Client: The target is a VWFA domain-containing protein from Mesorhizobium: MFHATLRSVRGRVSGVCLLAATIPLTGVEARANDVDAAIVFAIDTSASISIEHATLQRQGHVEALRSKDVADAIEGGPVGCIAITYIQWSSVGRLQTILPWTTICDGEQAAAAASAIDRVGDTGRGRSYRGRTSISFAIDISSQLLDRFQGTATKKIIDVSSNGTNNDGLPVAESRLRTIAKGYIINAIAVARDEPGVTADLPRYLRENVIGGAGSFVIAPDTPADYSTAIRRKLVLEISNVAPGNGCTTCYRTLRSLL

The starting design is an 83-residue minibinder: MSRRERERRDRERERMLKKLAVEGYELWRKRKRERGEEGDEVDDDEIKEIYKELVKKKGLDPAIYGELKSFELFLIFVKLLIQ

Here is the predicted structure of the unmutated complex.
């Protein structure tokens, strides 16, 4: 049940002029969340995501959010805040919201969000459902989450984390095109460099089929030890409007000018 | 079909699917309670059957509402009702 809850405001009714109705309802408003970036973290929890991959995804984001670099990037923006949500997906219709839209304006708030993700996020253990990989569903639900963001954001970003290619639901190209047509950016994290039996080059698949929008990129860490650093650097780039450069050796860009 | 016509159809589809999502979620919850079951996780198979029932009941065009895109968007709206 979705409710747009607009609380009635208690205005400044001065001196009991008997007019509670003179309370300007302008004092009860949906809180405006002006942020530099609104980011959906869309995390693959399909059956192919091992305990190791689940740990890399979860801890990589947790460590990145707890980092000084990310806190500095957030605070250094023109607004000085971002909004994030963290969701887990697999087959069409399989969605878990780990962190609802949360505004982060400093390192303490970032650490609180990280702690929530660490406590509740996928561990790769105890799954009762062996999900498929619907990147198109991940994109489409993330696009809807951005549509519903209650505020303004200079950038609206979807970060898809996956260890495989799309094998369920709509063609990815359709979801990608609808999403970038809204002005949203899709970035991706390759949790593995290949998908056995399907592709030896998962980062290329993500680059060619999944990402889109101005300045979009794929990160593809070389080793497990590189994950949190790669995610931290990805977030800094997303927040600070800095294009990938010499400092991001695992970032890949694709030319989307013809699109 | 023109670009303007496709956009109008897409807006009409989205509006209808939001309405169906509310009705379908409420019907799914009602049936779950009638069976004495607890929990708030939507059963995807049951909600899919409810979607088919609603499309038929309302006489909606199966060429449009039978597409996977329509069911996916319906599911998204159902899942967002829980948020």
């Amino acid at each position: 049940m979705f409710h747009a809850t607009l609380r009635s405001v208690r205005g400044r009714v001065s001196g009991v002029c008997l007019l509670a109705a003179t309370i300007p309802l302008t004092g009860v408003e949906a809180r405006a969340n002006d942020v530099d970036a609104a980011i959906v973290f869309a995390i693959d929890t399909s059956a192919s995501i091992s305990i190791e991959h689940a740990t890399l995804q979860r801890q990589g984001h947790v460590e990145a959010l707890r980092s000084k670099d990310v806190a500095d990037a957030i605070e250094g923006g023109p607004v000085g805040c971002i909004a994030i949500t963290y969701i887990q997906w697999s087959s069409v219709g399989r969605l878990q919201t780990i962190l609802p839209w949360t505004t982060i304006c400093d390192g303490e708030q970032a650490a609180a969000a990280a702690s929530a993700i660490d406590r509740v996020g996928d561990t790769g253990r105890g799954r009762s459902y062996r999900g498929r990989t619907s990147i198109s569903f991940a994109i489409d639900i993330s696009s809807q989450l951005l549509d519903r963001f209650q505020g303004t954001a200079t950038k609206k970003i979807i970060d898809v984390s996956s260890n495989g290619t799309n094998n369920d639901g709509l063609p990815v190209a359709e979801s990608r095109l609808r999403t970038i047509a809204k002005g949203y950016i899709i970035n991706a994290i390759a949790v593995a460099r290949d998908e056995p039996g399907v592709t030896a080059d998962l980062p290329r698949y993500l680059r060619e089929n999944v990402i889109g929008g101005a300045g979009s990129f794929v990160i593809a860490p070389d080793t497990p030890a590189d994950y949190s650093t790669a995610i931290r650097r990805k977030l800094v780039l997303e927040i600070s409007n800095v294009a990938p450069g010499n400092g991001c050796t695992t970032c890949y860009r694709t030319l989307r000018s013809l699109l | 079909m023109s670009r303007r016509e496709r956009e109008r159809r897409d807006r009409e589809r989205e509006r209808m699917l939001k309405k169906l999502a509310v009705e379908g979620y409420e019907l799914w919850r009602k049936r779950k309670r009638e069976r004495g079951e607890e929990g708030d996780e939507v059963d995807d198979d049951e909600i899919k059957e409810i979607y088919k029932e609603l499309v038929k009941k309302k006489g909606l065009d199966p060429a449009i509402y039978g597409e996977l895109k329509s069911f996916e968007l319906f599911l998204i709206f159902v899942k967002l009702l829980i948020q």

How does it sit?

Consultant: None of these binders has been made or assayed, so structures and outcomes alike are predictions. The binder lays its fourth helix across the target's F137, D140, I141 and Q144, themselves helical, and reaches the target loops carrying V92, G93 and L170. Each variant is compared with the template, the best design so far.

Client: What does I76K do? The binder's I76 rests against the target's F137, D140, I141 and Q144.

Consultant: It comes out far behind in the prediction, with no reliable placement on the target. Burying a charge against F137 and I141 is probably too costly.

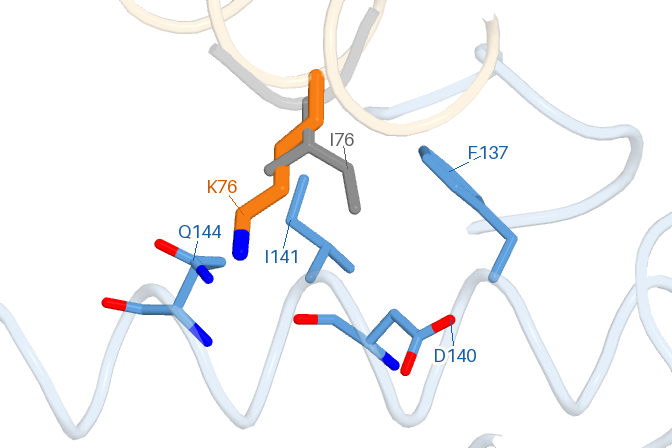
I76K overlaid on the template's pose near target F137, D140, I141 and Q144, with the old side chain gray, the new one orange and target residues blue. In every panel, a dashed line is a polar contact in that particular model; some don't hold up in repeat predictions, and the text doesn't count them.

Client: And D44V? In the second helix, D44 only grazes the target's V92, G93 and R94.

Consultant: This variant comes out far ahead and becomes the template. V44 settles against target G93, while the binder's K79 stops packing there but keeps its hydrogen bond. Valine likely tolerates being shielded from water better than aspartate does.

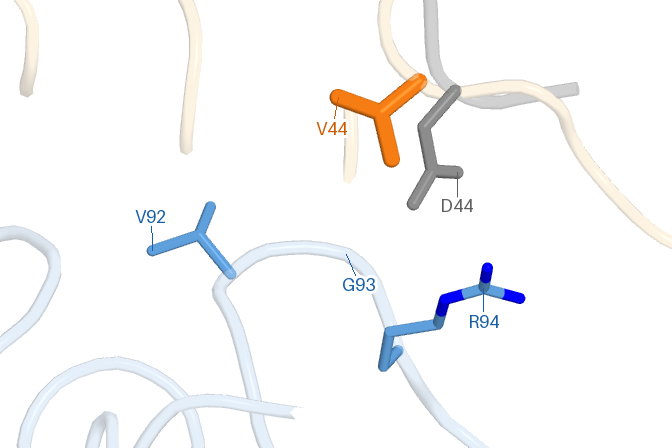
D44V beside target V92, G93 and R94.

Client: What about K79L? K79 hydrogen-bonds to the backbone of target G93 and leans on target L95.

Consultant: The prediction puts it far behind. No dependable pose emerges, so blaming the lost hydrogen bond is only a guess.

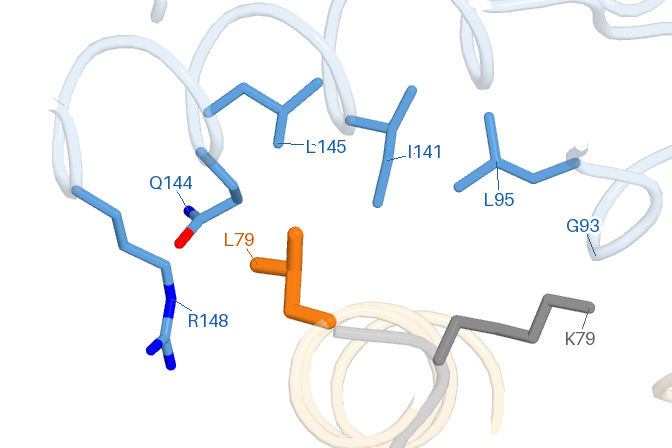
K79L with target G93, L95, I141, Q144, L145 and R148.

Client: How does L75H+L80E fare? L75 touches the target's V92 and G93, and L80 its I141 and R148.

Consultant: It falls far behind, without a convincing pose. Polar replacements probably spoil the leucines' greasy contacts, though neither mutation can be blamed individually.

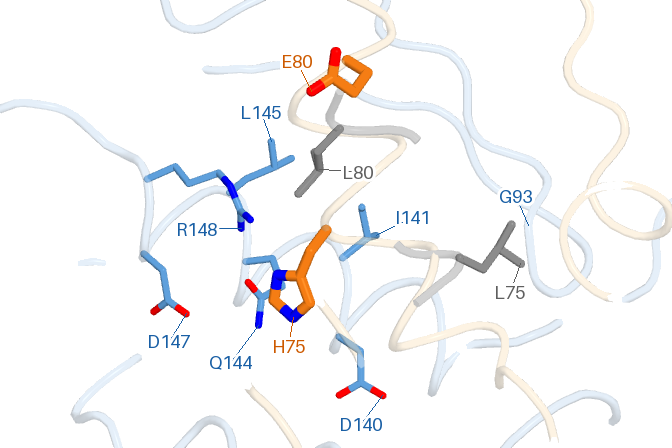
L75H+L80E overlaid on the template's pose, with target G93, D140, I141, Q144, L145, D147 and R148.

Client: And L80I alone, at that same contact with target I141 and R148?

Consultant: Far behind as well, and its placement is uncertain. Isoleucine is just as greasy but branches nearer the backbone, which suggests that shape or helix preference matters here.

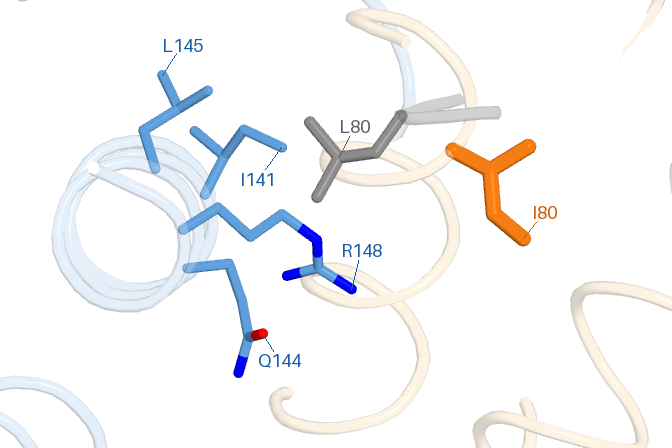
L80I overlaid on the template's pose, with target I141, Q144, L145 and R148.

Client: What happens with K69Y? K69 lies against the target's L170 and R178, close to the arginine's positive charge.

Consultant: It comes out far ahead in the prediction and joins D44V in the template. Y69 keeps both contacts and adds a hydrogen bond to R178. The ring plausibly offers broader packing while removing the repulsion.

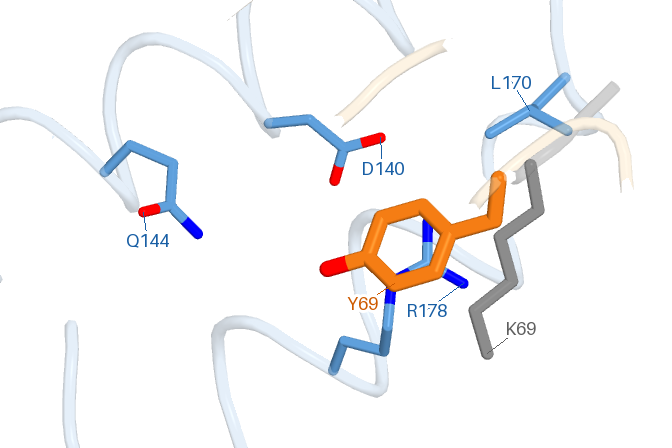
K69Y among target D140, Q144, L170 and R178.

Client: And R15E? R15, in the first helix, has no lasting contact with the target.

Consultant: The two designs come out about level, so the template stays. E15 doesn't engage the target either, which probably explains the tie.

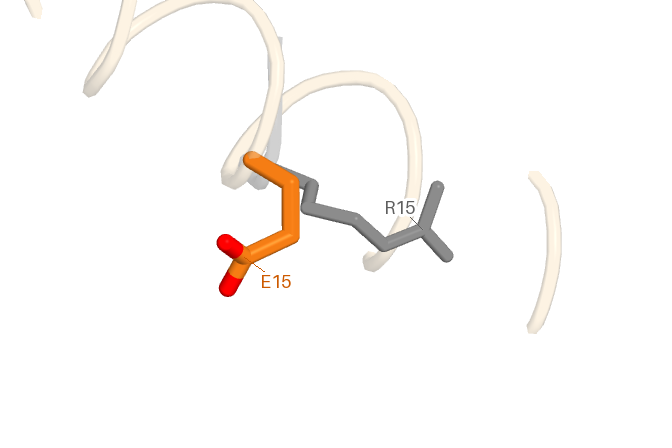
R15E, with no target residue near enough to draw.

Client: What of F77L+K79Y? F77 touches target Q144, and K79 still meets target G93 and L95.

Consultant: That pair comes out behind. L77 only brushes target Q144 and R148, and Y79 keeps L95 but loses the bond to G93. Elsewhere, binder V44 gains packing on G93, while binder E14 loses a hydrogen bond to Q144. Any of these losses could contribute.

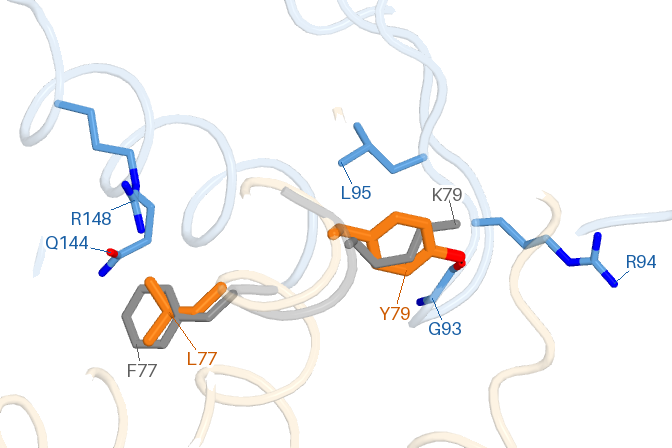
F77L+K79Y with target G93, R94, L95, Q144 and R148.

Client: How about E14R? E14 makes that bond to target Q144 and sits near the negatively charged target D147.

Consultant: It lands behind the template. R14 finds no steady partner, and binder K79 leaves target L95, although V44 again gains its G93 contact. The lost interactions may outweigh any relief from repulsion.

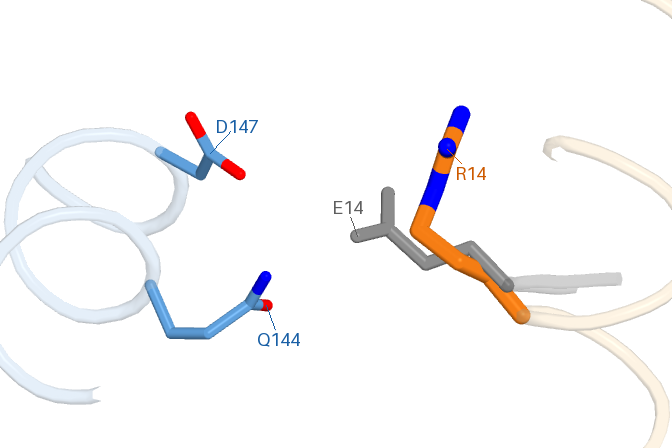
E14R near target Q144 and D147.

Client: And L68P, where the leucine rests on target L170?

Consultant: The prediction is essentially unchanged, and so the template keeps leucine. P68 only skims L170, suggesting that this contact matters little. Proline often disrupts helices but seems tolerated here.

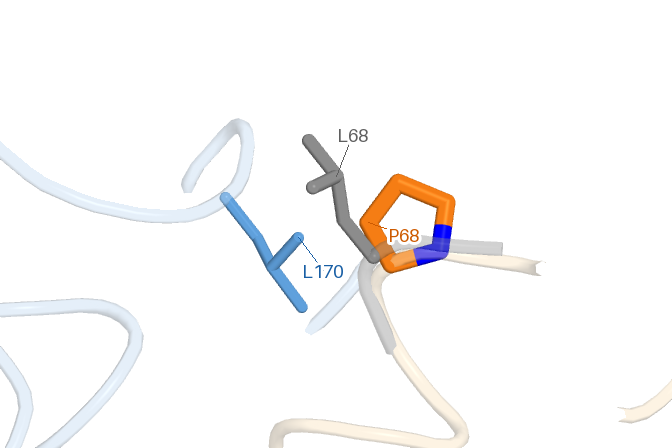
L68P beside target L170.

Client: What does E41L+Y69E do? E41, in a loop, grazes target R94 and S128. Y69 has its contacts with target L170 and R178.

Consultant: It comes out far behind, with no trustworthy pose. Losing the ring is the likelier cause, even though glutamate could in principle pair with R178, but the two mutations aren't separated.

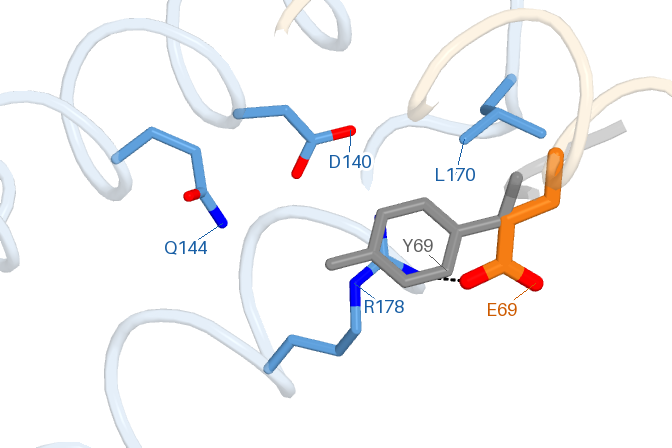
Y69E with target D140, Q144, L170 and R178.

Client: And E41D+L68E? That alters the same light touch on target R94 and S128, plus the leucine on target L170.

Consultant: This one finishes about even and isn't carried forward. D41 makes no steady contact, while E68 still lies against L170. Neither position looks demanding.

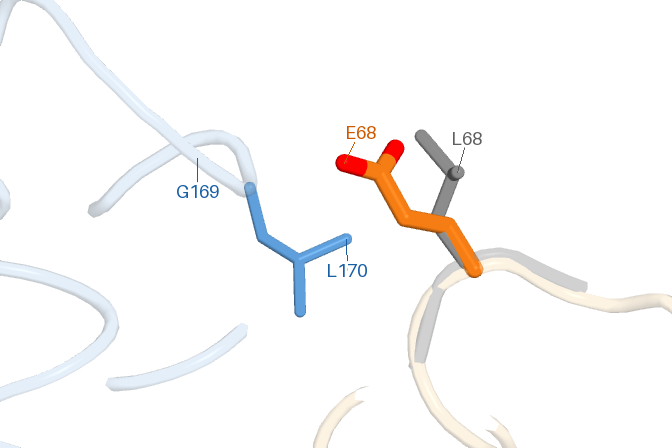
L68E beside target G169 and L170.

Client: What about R15E+K79L? R15 has no steady target partner, and K79 bonds to target G93 and touches target L95.

Consultant: It comes out ahead, and both mutations enter the template. E15 stays free, while L79 nestles against target G93, L95 and F137. That nonpolar packing apparently outweighs losing lysine's hydrogen bond, binder E14's bond to Q144 and binder L75's contact with V92.

R15E alone is level on the same template, which points toward K79L. Yet K79L falls far behind without Y69 and E15, so its value depends on context. Perhaps Y69 anchors the helix well enough to make the lysine dispensable.

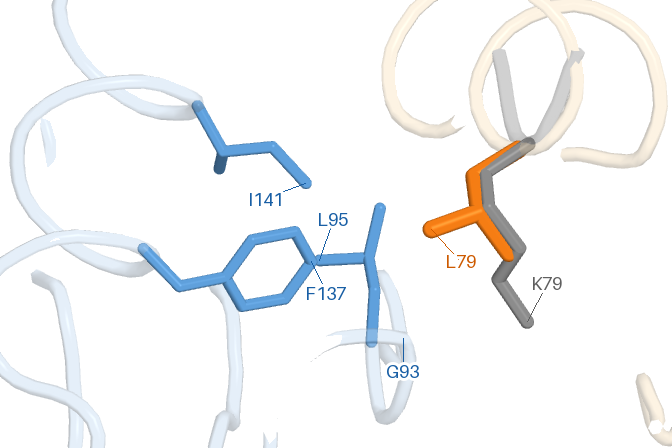
K79L with target G93, L95, F137 and I141.

Client: And E72D? E72 lies across the target's F137, L170 and D140, whose negative charge it shares.

Consultant: Neither ahead nor behind, so E72 stays. The shorter D72 only brushes target V92, F137 and L170, while binder L75 picks up F137. Reduced repulsion and that new contact may offset the lost packing.

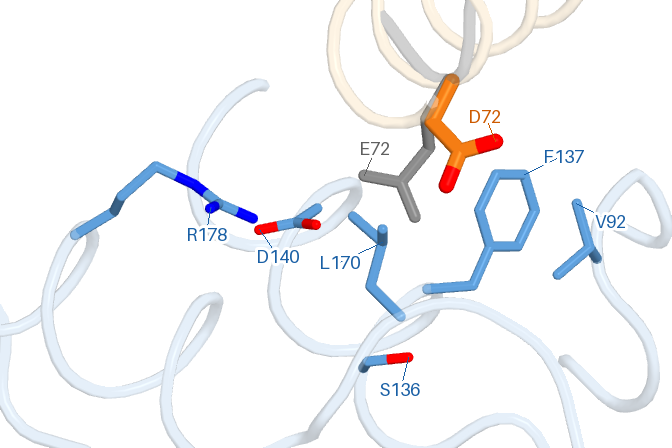
E72D among target V92, S136, F137, D140, L170 and R178.

Client: How does L75M+L79F do? L75 touches target G93, and L79 sits on target G93, L95 and F137.

Consultant: The prediction places it far behind. M75 keeps G93, but F79 trades G93 and F137 for the target's Q96 and T97, retaining L95. Among other shifts, binder E72 loses target L170, and binder K18 approaches the like-charged target R148. The ring may be too bulky for leucine's spot, though methionine could share the blame.

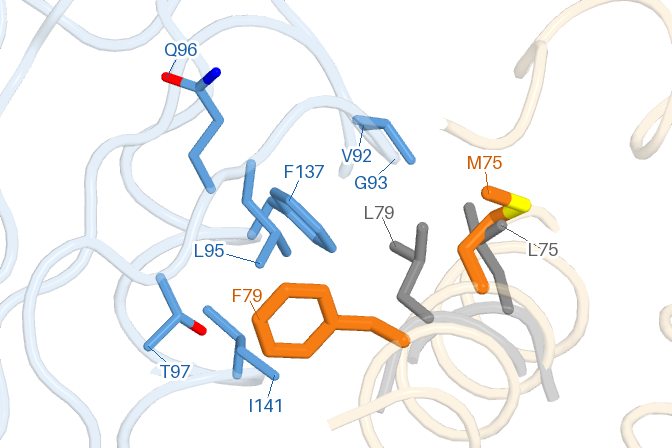
L75M+L79F with target V92, G93, L95, Q96, T97, F137 and I141.

Client: And L68P on this template, where L68 still touches target L170?

Consultant: It comes out about level again and isn't kept. P68 has little contact with L170, and binder F77 gains one with target R148. The position appears permissive in both backgrounds.

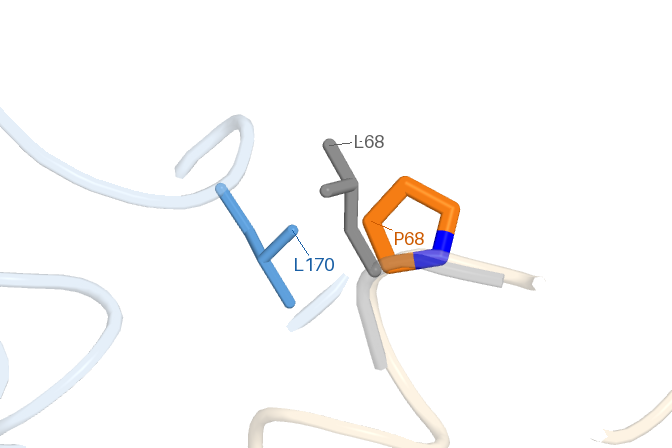
L68P next to target L170.

Client: Which design is best overall?

Consultant: The one carrying R15E+D44V+K69Y+K79L, far ahead of the start and with a confidently predicted interface: MSRRERERRDREREEMLKKLAVEGYELWRKRKRERGEEGDEVDVDEIKEIYKELVKKKGLDPAIYGELYSFELFLIFVLLLIQ

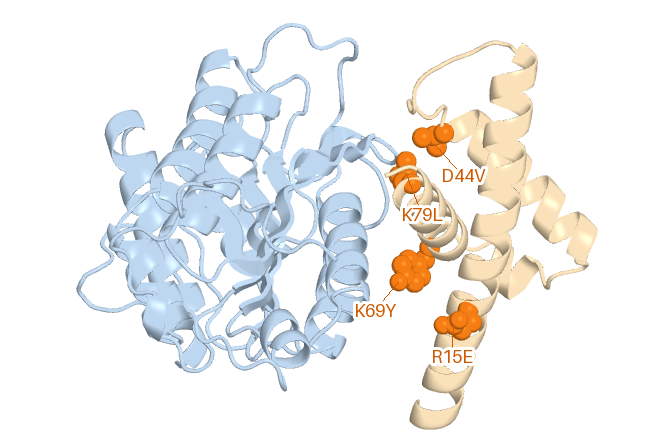
The final complex, with the target pale blue, the binder pale orange and side chains that differ from the start as orange spheres.

Client: So what does this target want from a binder?

Consultant: The predictions favor a helix with a well-fitted nonpolar face: I76 on target F137 and I141, leucine rather than isoleucine at 80 by target R148, and tyrosine at 69 against target L170 and R178. The tyrosine's hydrogen bond is absent from the final model, so packing may be its main contribution. Around target G93, they favor valine at 44, probably leucine at 75 and, with Y69 and E15 present, leucine at 79.

Binder positions 15, 68 and 72 tolerate the replacements tried. The predictions argue against lysine at 76 and arginine at 14 and, on the evidence of paired mutations only, against glutamate at 69 or 80 and aromatic rings at 79.